# Shaping a minibinder against the P21 head-stabilizing protein

The target is the P21 prophage-derived head-stabilizing protein of Escherichia coli O6:H1, and the sequence used here may be one domain of it. The binder is a helical miniprotein of 87 residues.

Target sequence: MVTVAELQALRQARLDLLTGKRVVSVQKDGRRIEYTAASLDELNRAINDAESVLGTTRCRRRPLGVRL

Starting binder: SSELKAFFEEVLEMAKRNPENVDDILITFMLMAEDIMWMESQERGLSDEEFDRAFRRFSLYAYERQVRFARENGIELSEKFYDFMFQ

The site on the target has a helical part and a tail. The helical face runs from V4 to T19, mixing the hydrophobic V4, L15 and L18 with the polar Q8 and Q12 and the positive R11 and R14. The C-terminal tail is rich in arginine and ends in a mostly hydrophobic stretch, P63 to L68. In the starting design, binder helix 2 covers most of the helical face, helped by helix 1, while helices 2 and 3 reach the tail.

All structures here are computed, as is every verdict on whether binding rises, falls or stays level; nothing is measured. Each candidate is made from the best design so far, called the template, and is compared with it. Replacements always name binder positions.

## Helix 2 and the edges of the site

Candidate 1 carries D23E/I27E, both in helix 2. Neither D23 nor I27 has a lasting contact with the target. The predicted affinity is an improvement over the starting design, and this candidate becomes the template.

The glutamates make no lasting contact either, and binder F55 loses its packing against target R62, so the contacts do not explain the gain. The extra negative charge may suit an arginine-rich target at a distance.

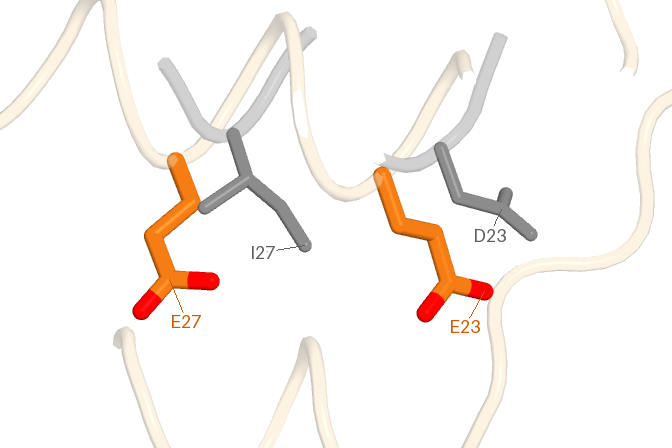
D23E/I27E, with old side chains in gray and new ones in orange; target residues, blue in the close-ups, are too distant to be drawn here. Only one of the repeated predictions is pictured each time, with dashes for its possible hydrogen bonds; the text follows the consensus of the predictions, so the two can differ.

Candidate 2 carries N21M/R56F. In helix 2, N21 rests against target L18 and hydrogen-bonds to its backbone, while R56 in helix 3 lies against target P63. Predicted binding with N21M/R56F holds, and the template stays.

M21 still touches target L18, but without the hydrogen bond, and F56 takes over the contact with target P63. The binder shifts, bringing its F55, F84 and Q87 to target L64 and G65. These tail contacts may offset the lost bond.

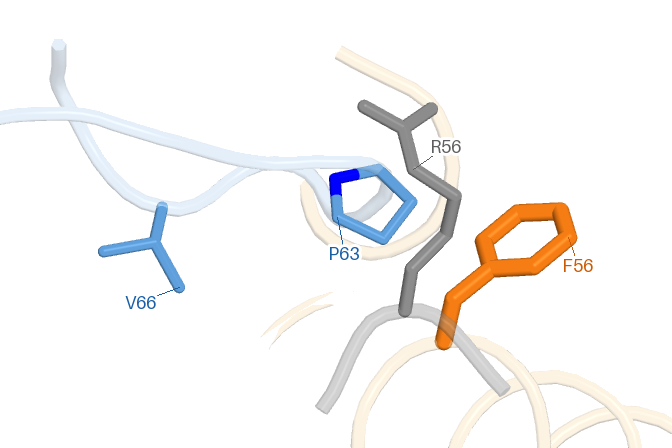
R56F, shown with target P63 and V66.

Candidate 3 changes both ends of helix 2 with I25M/W38R. I25 sits against target L18 and T19, and W38 against target V4. Bearing these replacements, the binder is predicted to bind with about the same strength, so neither is kept.

M25 touches target L18 and L40. R38 lies along target R58 and hydrogen-bonds to the backbone of target C59, but it also brings a positive charge near the target's R58 and R61. Repulsion plausibly cancels what the new contacts offer.

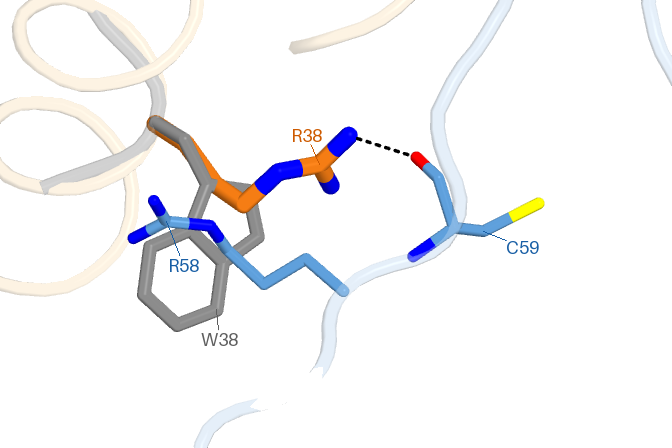
W38R with target R58 and C59, the old binder laid onto the new pose.

## Helix 3 and the arginine-rich stretch

Candidate 4 carries D48E/R56E in helix 3. D48 only grazes target R60, and R56 lies against target P63. Relative to the template, D48E/R56E makes an equivalent binder in the prediction, and it is set aside.

In a shifted pose, E48 meets target C59, and E56 brushes target L64, G65 and V66. Neither forms a salt bridge, which suggests that adding negative charge is not enough by itself, even near this basic tail.

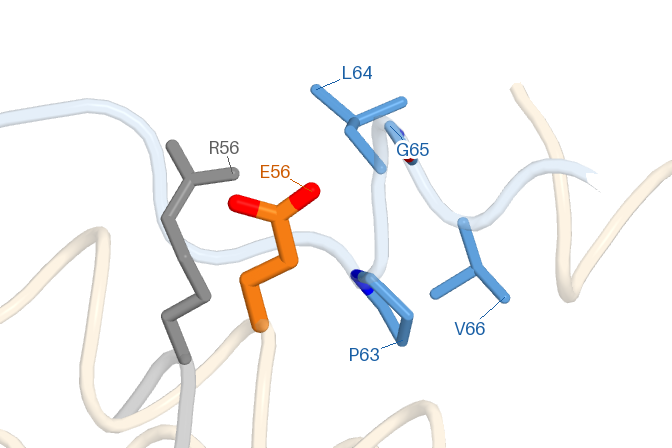
R56E, shown with target P63, L64, G65 and V66.

Candidate 5 carries D52W/F86Y. D52 in helix 3 has no regular partner on the target, and F86 in helix 4 packs against target L64. If D52W/F86Y is built into the binder, the target is expected to find it an essentially unchanged partner. The template stays.

W52 spreads along target R60 to P63 and hydrogen-bonds to the backbone of R61 there, while Y86 keeps only a faint contact with target L64. The effects may cancel, or holding a flexible tail in place may cost as much as it returns.

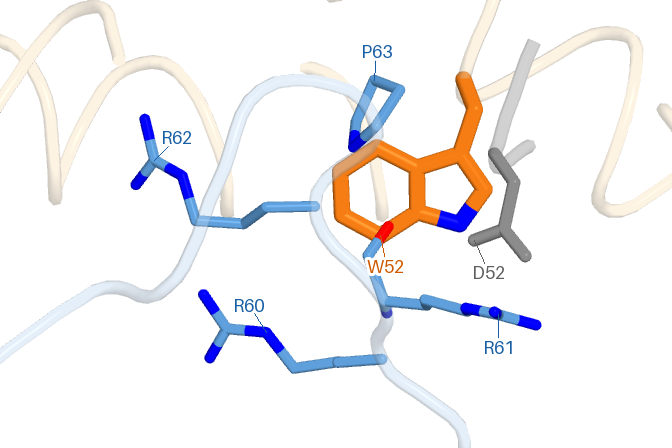
D52W, shown with target R60, R61, R62 and P63.

## The middle of helix 2 and the neighboring helix 3

Candidate 6 carries L31N/D35Q, a turn apart in helix 2. L31 lies against target R11, while D35 touches target V4 and forms a salt bridge with the same arginine. The computed effect on binding is favorable, and L31N/D35Q joins the template.

The binder settles differently, with N31 still against target R11 and Q35 against target V4 and Q8. The salt bridge is gone. A longer, neutral amide may fit beside valine and glutamine better than a carboxylate, which is costly to strip of water. Since the replacements arrive together, neither can take sole credit.

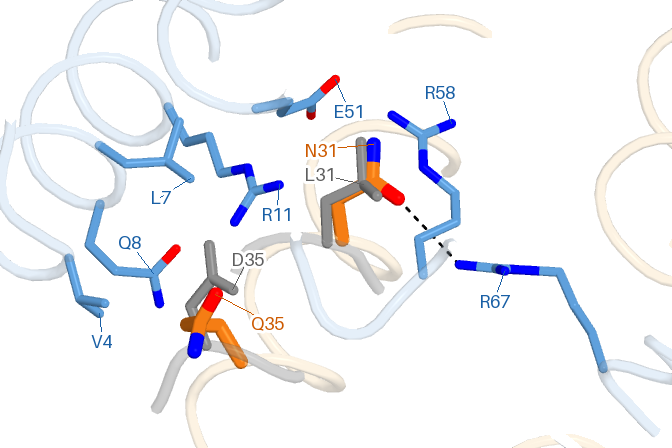
L31N/D35Q, shown with target V4, L7, Q8, R11, E51, R58 and R67.

Candidate 7 places aromatic rings in helix 3 with S59Y/L60Y. In the template, neither S59 nor L60 keeps in contact with the target. The predicted affinity shows no real departure from the template, which is retained.

Y59 reaches target C59 as the pose shifts, and Y60 just skims target V66. Such peripheral contacts probably bury too little of either ring to matter.

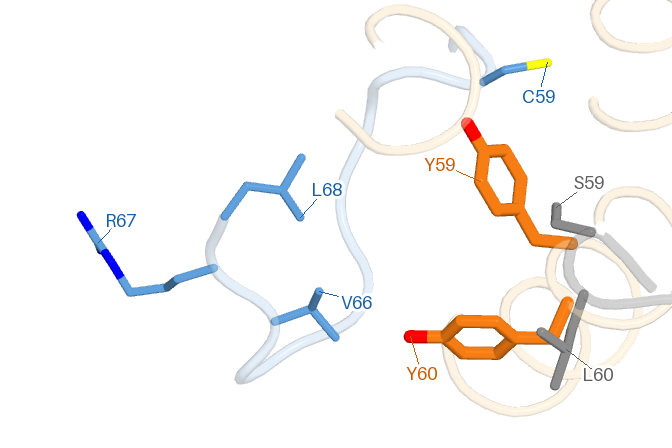
S59Y/L60Y, shown with target C59, V66, R67 and L68.

## Along helix 2, from position 21 to position 38

Candidate 8 carries W38Y/K80E. In the current template W38 only grazes target R60, and K80 in helix 4 has no persistent target contact. Predicted binding with W38Y/K80E worsens, and the pair is dropped.

Y38 brushes target R58, and the backbone of E80 hydrogen-bonds to target R61. The binder moves and gains some contacts, but its I25 leaves target L15, its T28 leaves target R11, and its M32 loses a backbone hydrogen bond to target Q8. This disturbance along the helical face may explain the decline.

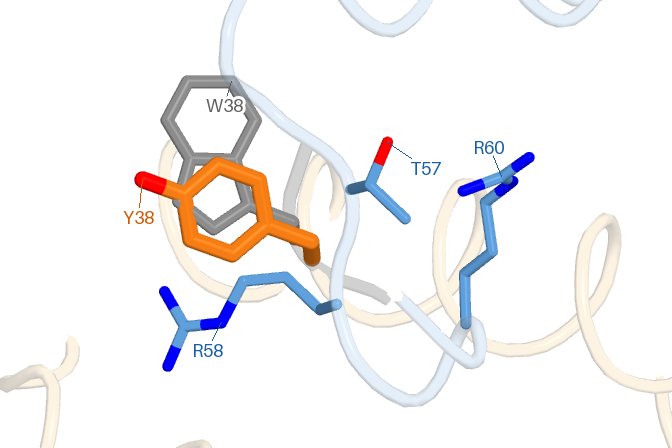
W38Y, shown with target T57, R58 and R60.

Candidate 9 carries N21K/W38Y. N21 touches target L18 and bonds to its backbone, and W38 has its light contact with target R60. Bearing these replacements, the binder is predicted to bind less strongly, so the template stands.

K21 keeps the packing against target L18 but loses the hydrogen bond, and Y38 rests on target T57. The lost bond and the added positive charge could both hurt. W38Y is shared with the previous candidate, which casts suspicion on it without isolating it.

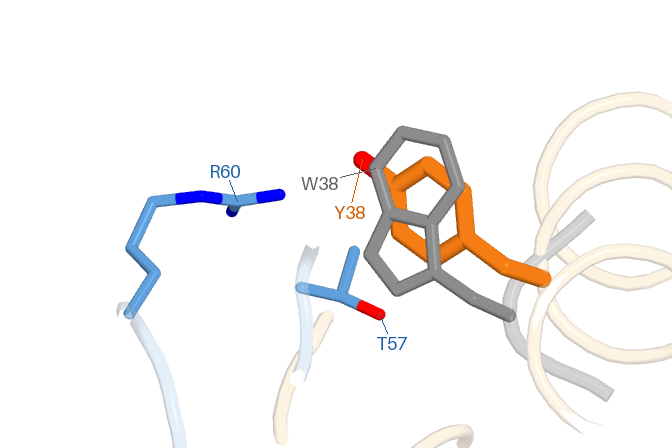
W38Y, shown with target T57 and R60.

Candidate 10 carries N21H/Q35D. It alters the same asparagine beside target L18, along with the glutamine that lies against target V4 and Q8. Relative to the template, N21H/Q35D makes a poorer binder in the prediction, and it is not kept.

H21 touches target L18 without bonding to its backbone, and binder F7 comes away from target L15. D35 keeps the glutamine's neighbors and adds salt bridges to target R11 and R58. Exposed salt bridges often yield little, because both charges are already well solvated, and here they apparently fail to cover the losses.

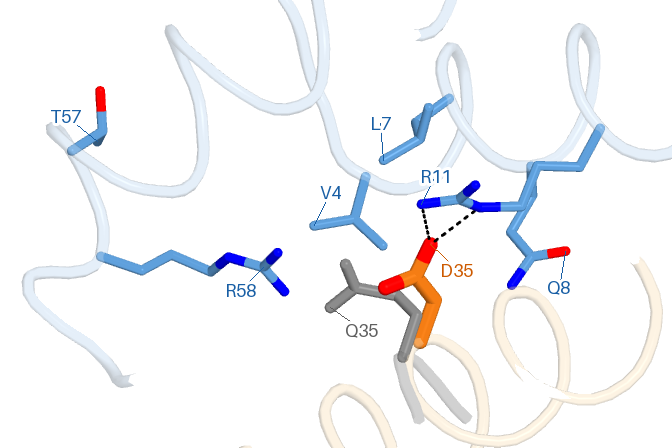
Q35D, shown with target V4, L7, Q8, R11, T57 and R58.

Candidate 11 carries T28V/W38S. T28 sits against target R11 and R14 and hydrogen-bonds to the latter, while W38 lightly touches target R60. With T28V/W38S built in, the target is expected to find the binder a far looser partner. The template stays.

V28 touches target R11, R14 and L15. It has nearly the shape of threonine but no hydroxyl, and the hydrogen bond disappears. S38 has no lasting target contact. In the shifted pose, binder F7 and I25 leave target L15, and binder M32 loses its bond to target Q8. The missing hydroxyl, the missing bulk at position 38, or both could account for the large drop.

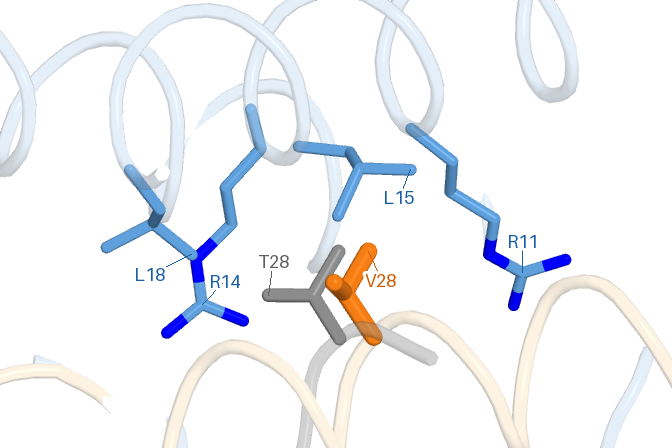
T28V, shown with target R11, R14, L15 and L18.

## The flanks of the helical face and the end of the tail

Candidate 12 carries N18R/M85F. N18, in the loop after helix 1, touches target T19, and M85 in helix 4 has no stable contact. The computed effect on binding is slightly favorable, and this candidate becomes the template.

R18 keeps the contact with target T19. F85 packs against target V66 and L68, and its backbone hydrogen-bonds to that of the leucine. As the pose adjusts, binder V11 meets target L15, binder M30 meets target V66, and binder E34 bonds to the backbone of target L64. The phenyl ring plausibly gives the hydrophobic end of the tail a place to rest, although N18R may contribute too.

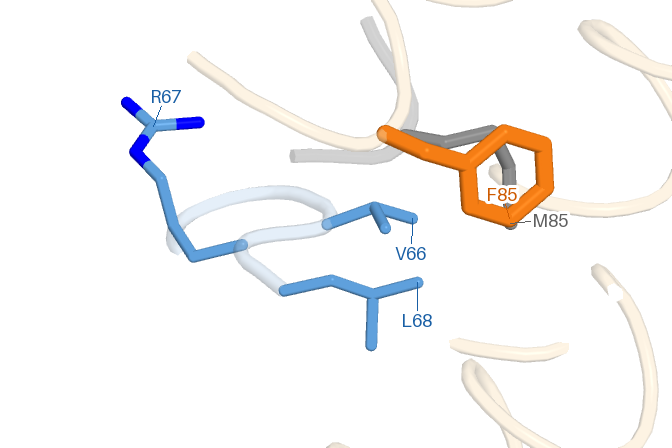
M85F, shown with target V66, R67 and L68.

Candidate 13 restores two starting residues with R18N/Q35D. R18 touches target T19, and Q35 now lies against target V4, Q8 and P63. The predicted affinity declines from that of the template, so R18 and Q35 remain.

N18 still touches target T19. D35 contacts target V4 and forms a salt bridge with target R11, but gives up the glutamine's other partners. Binder V11 and I25 also leave target L15. Taken with candidates 6 and 10, this suggests that glutamine suits position 35 better than aspartate, though each comparison includes a second replacement.

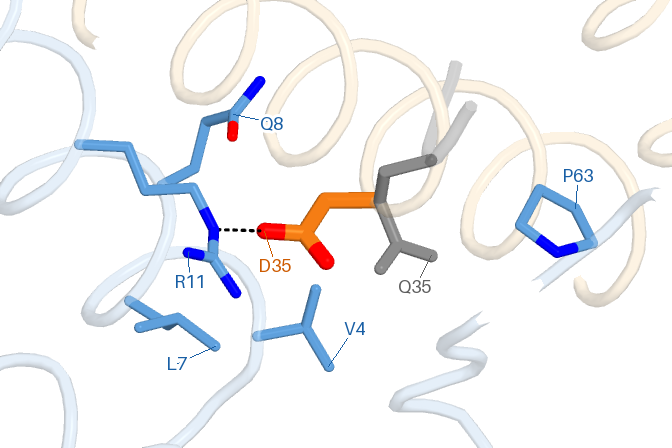
Q35D, shown with target V4, L7, Q8, R11 and P63.

Candidate 14 carries D24E/R56E. D24 in helix 2 rests against target L18, while R56 now packs against target L68 and hydrogen-bonds to the backbone of target R67. Predicted binding with D24E/R56E holds, and the template is unchanged.

The longer E24 keeps its contact with target L18 and reaches target R14 to form a salt bridge. E56 only skims target R62 and V66. A gain on the helical face may balance a loss at the tail, or both changes may matter little.

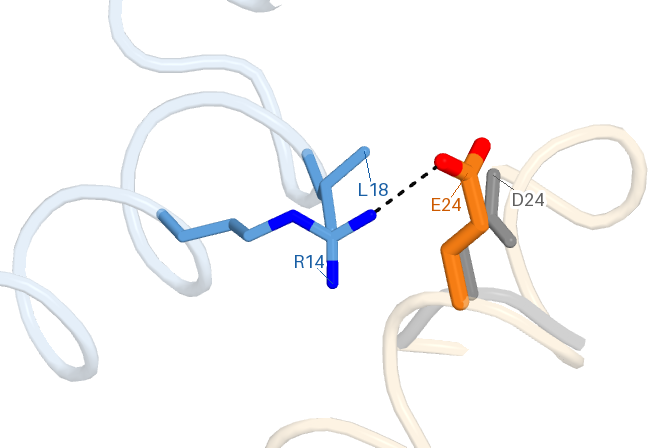
D24E, shown with target R14 and L18.

Candidate 15 carries E34H/R56I. E34 in helix 2 lies against target P63 and G65 and bonds to the backbone of target L64 and G65, while R56 holds target R67 and L68. Relative to the template, E34H/R56I is predicted to make an equivalent binder, and it is not carried forward.

H34 bonds to the backbone of target R58, and I56 rests on target P63. Binder E27 gains a salt bridge and binder N31 a hydrogen bond, both with target R60, while binder M30 and W38 lose contacts with the tail. The tail seems able to exchange one set of contacts for another of similar worth.

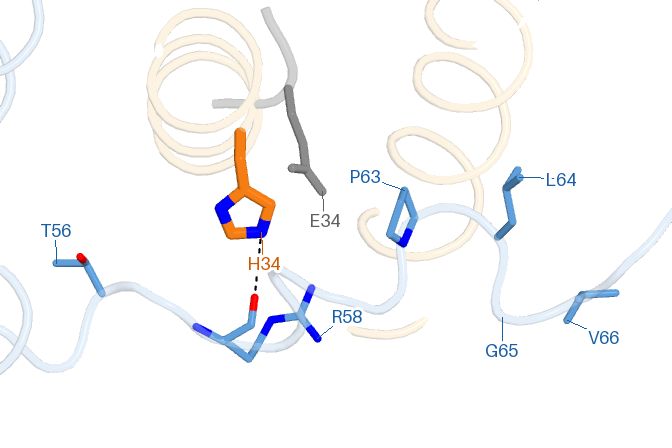
E34H, shown with target T56, R58, P63, L64, G65 and V66.

## The whole interface

The best design is candidate 12, which carries N18R/D23E/I27E/L31N/D35Q/M85F. Its predicted binding is far better than that of the starting design, and its interface is modelled with confidence.

Final binder: SSELKAFFEEVLEMAKRRPENVEDILETFMNMAEQIMWMESQERGLSDEEFDRAFRRFSLYAYERQVRFARENGIELSEKFYDFFFQ

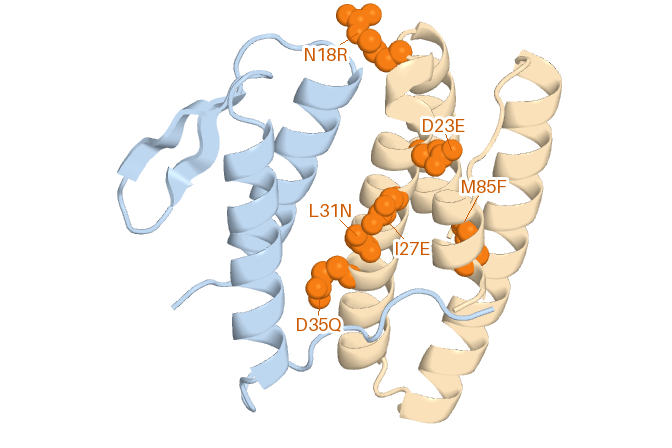
The final complex, with the target in pale blue, the binder in pale orange and the side chains that differ from the start as orange spheres.

On the helical face, the predictions favor hydrophobic cover for target L15, L18 and T19, supplied by binder F7, V11, M14 and I25, with binder M32 and M39 continuing toward target V4. Among these they favor neutral polar side chains: asparagine at 21 for the backbone of target L18, threonine at 28 for target R14, asparagine at 31 beside target R11, and glutamine at 35 against target V4 and Q8. Glutamates at 23 and 27 are favored as a pair, despite making no direct contact in the final design.

At the tail, the favored design has tryptophan at 38 against target R61 and P63, and phenylalanine at 85 within an aromatic patch that receives target V66 and L68. Binder position 56 appears tolerant, and extra tail contacts often leave predicted binding unchanged.

The predictions argue against aspartate at binder position 35 despite its salt bridges, tyrosine or serine at 38, lysine or histidine at 21, and valine at 28. Each warning rests on paired replacements, so it is firmest where the result recurs with a different partner, as for Q35D and W38Y.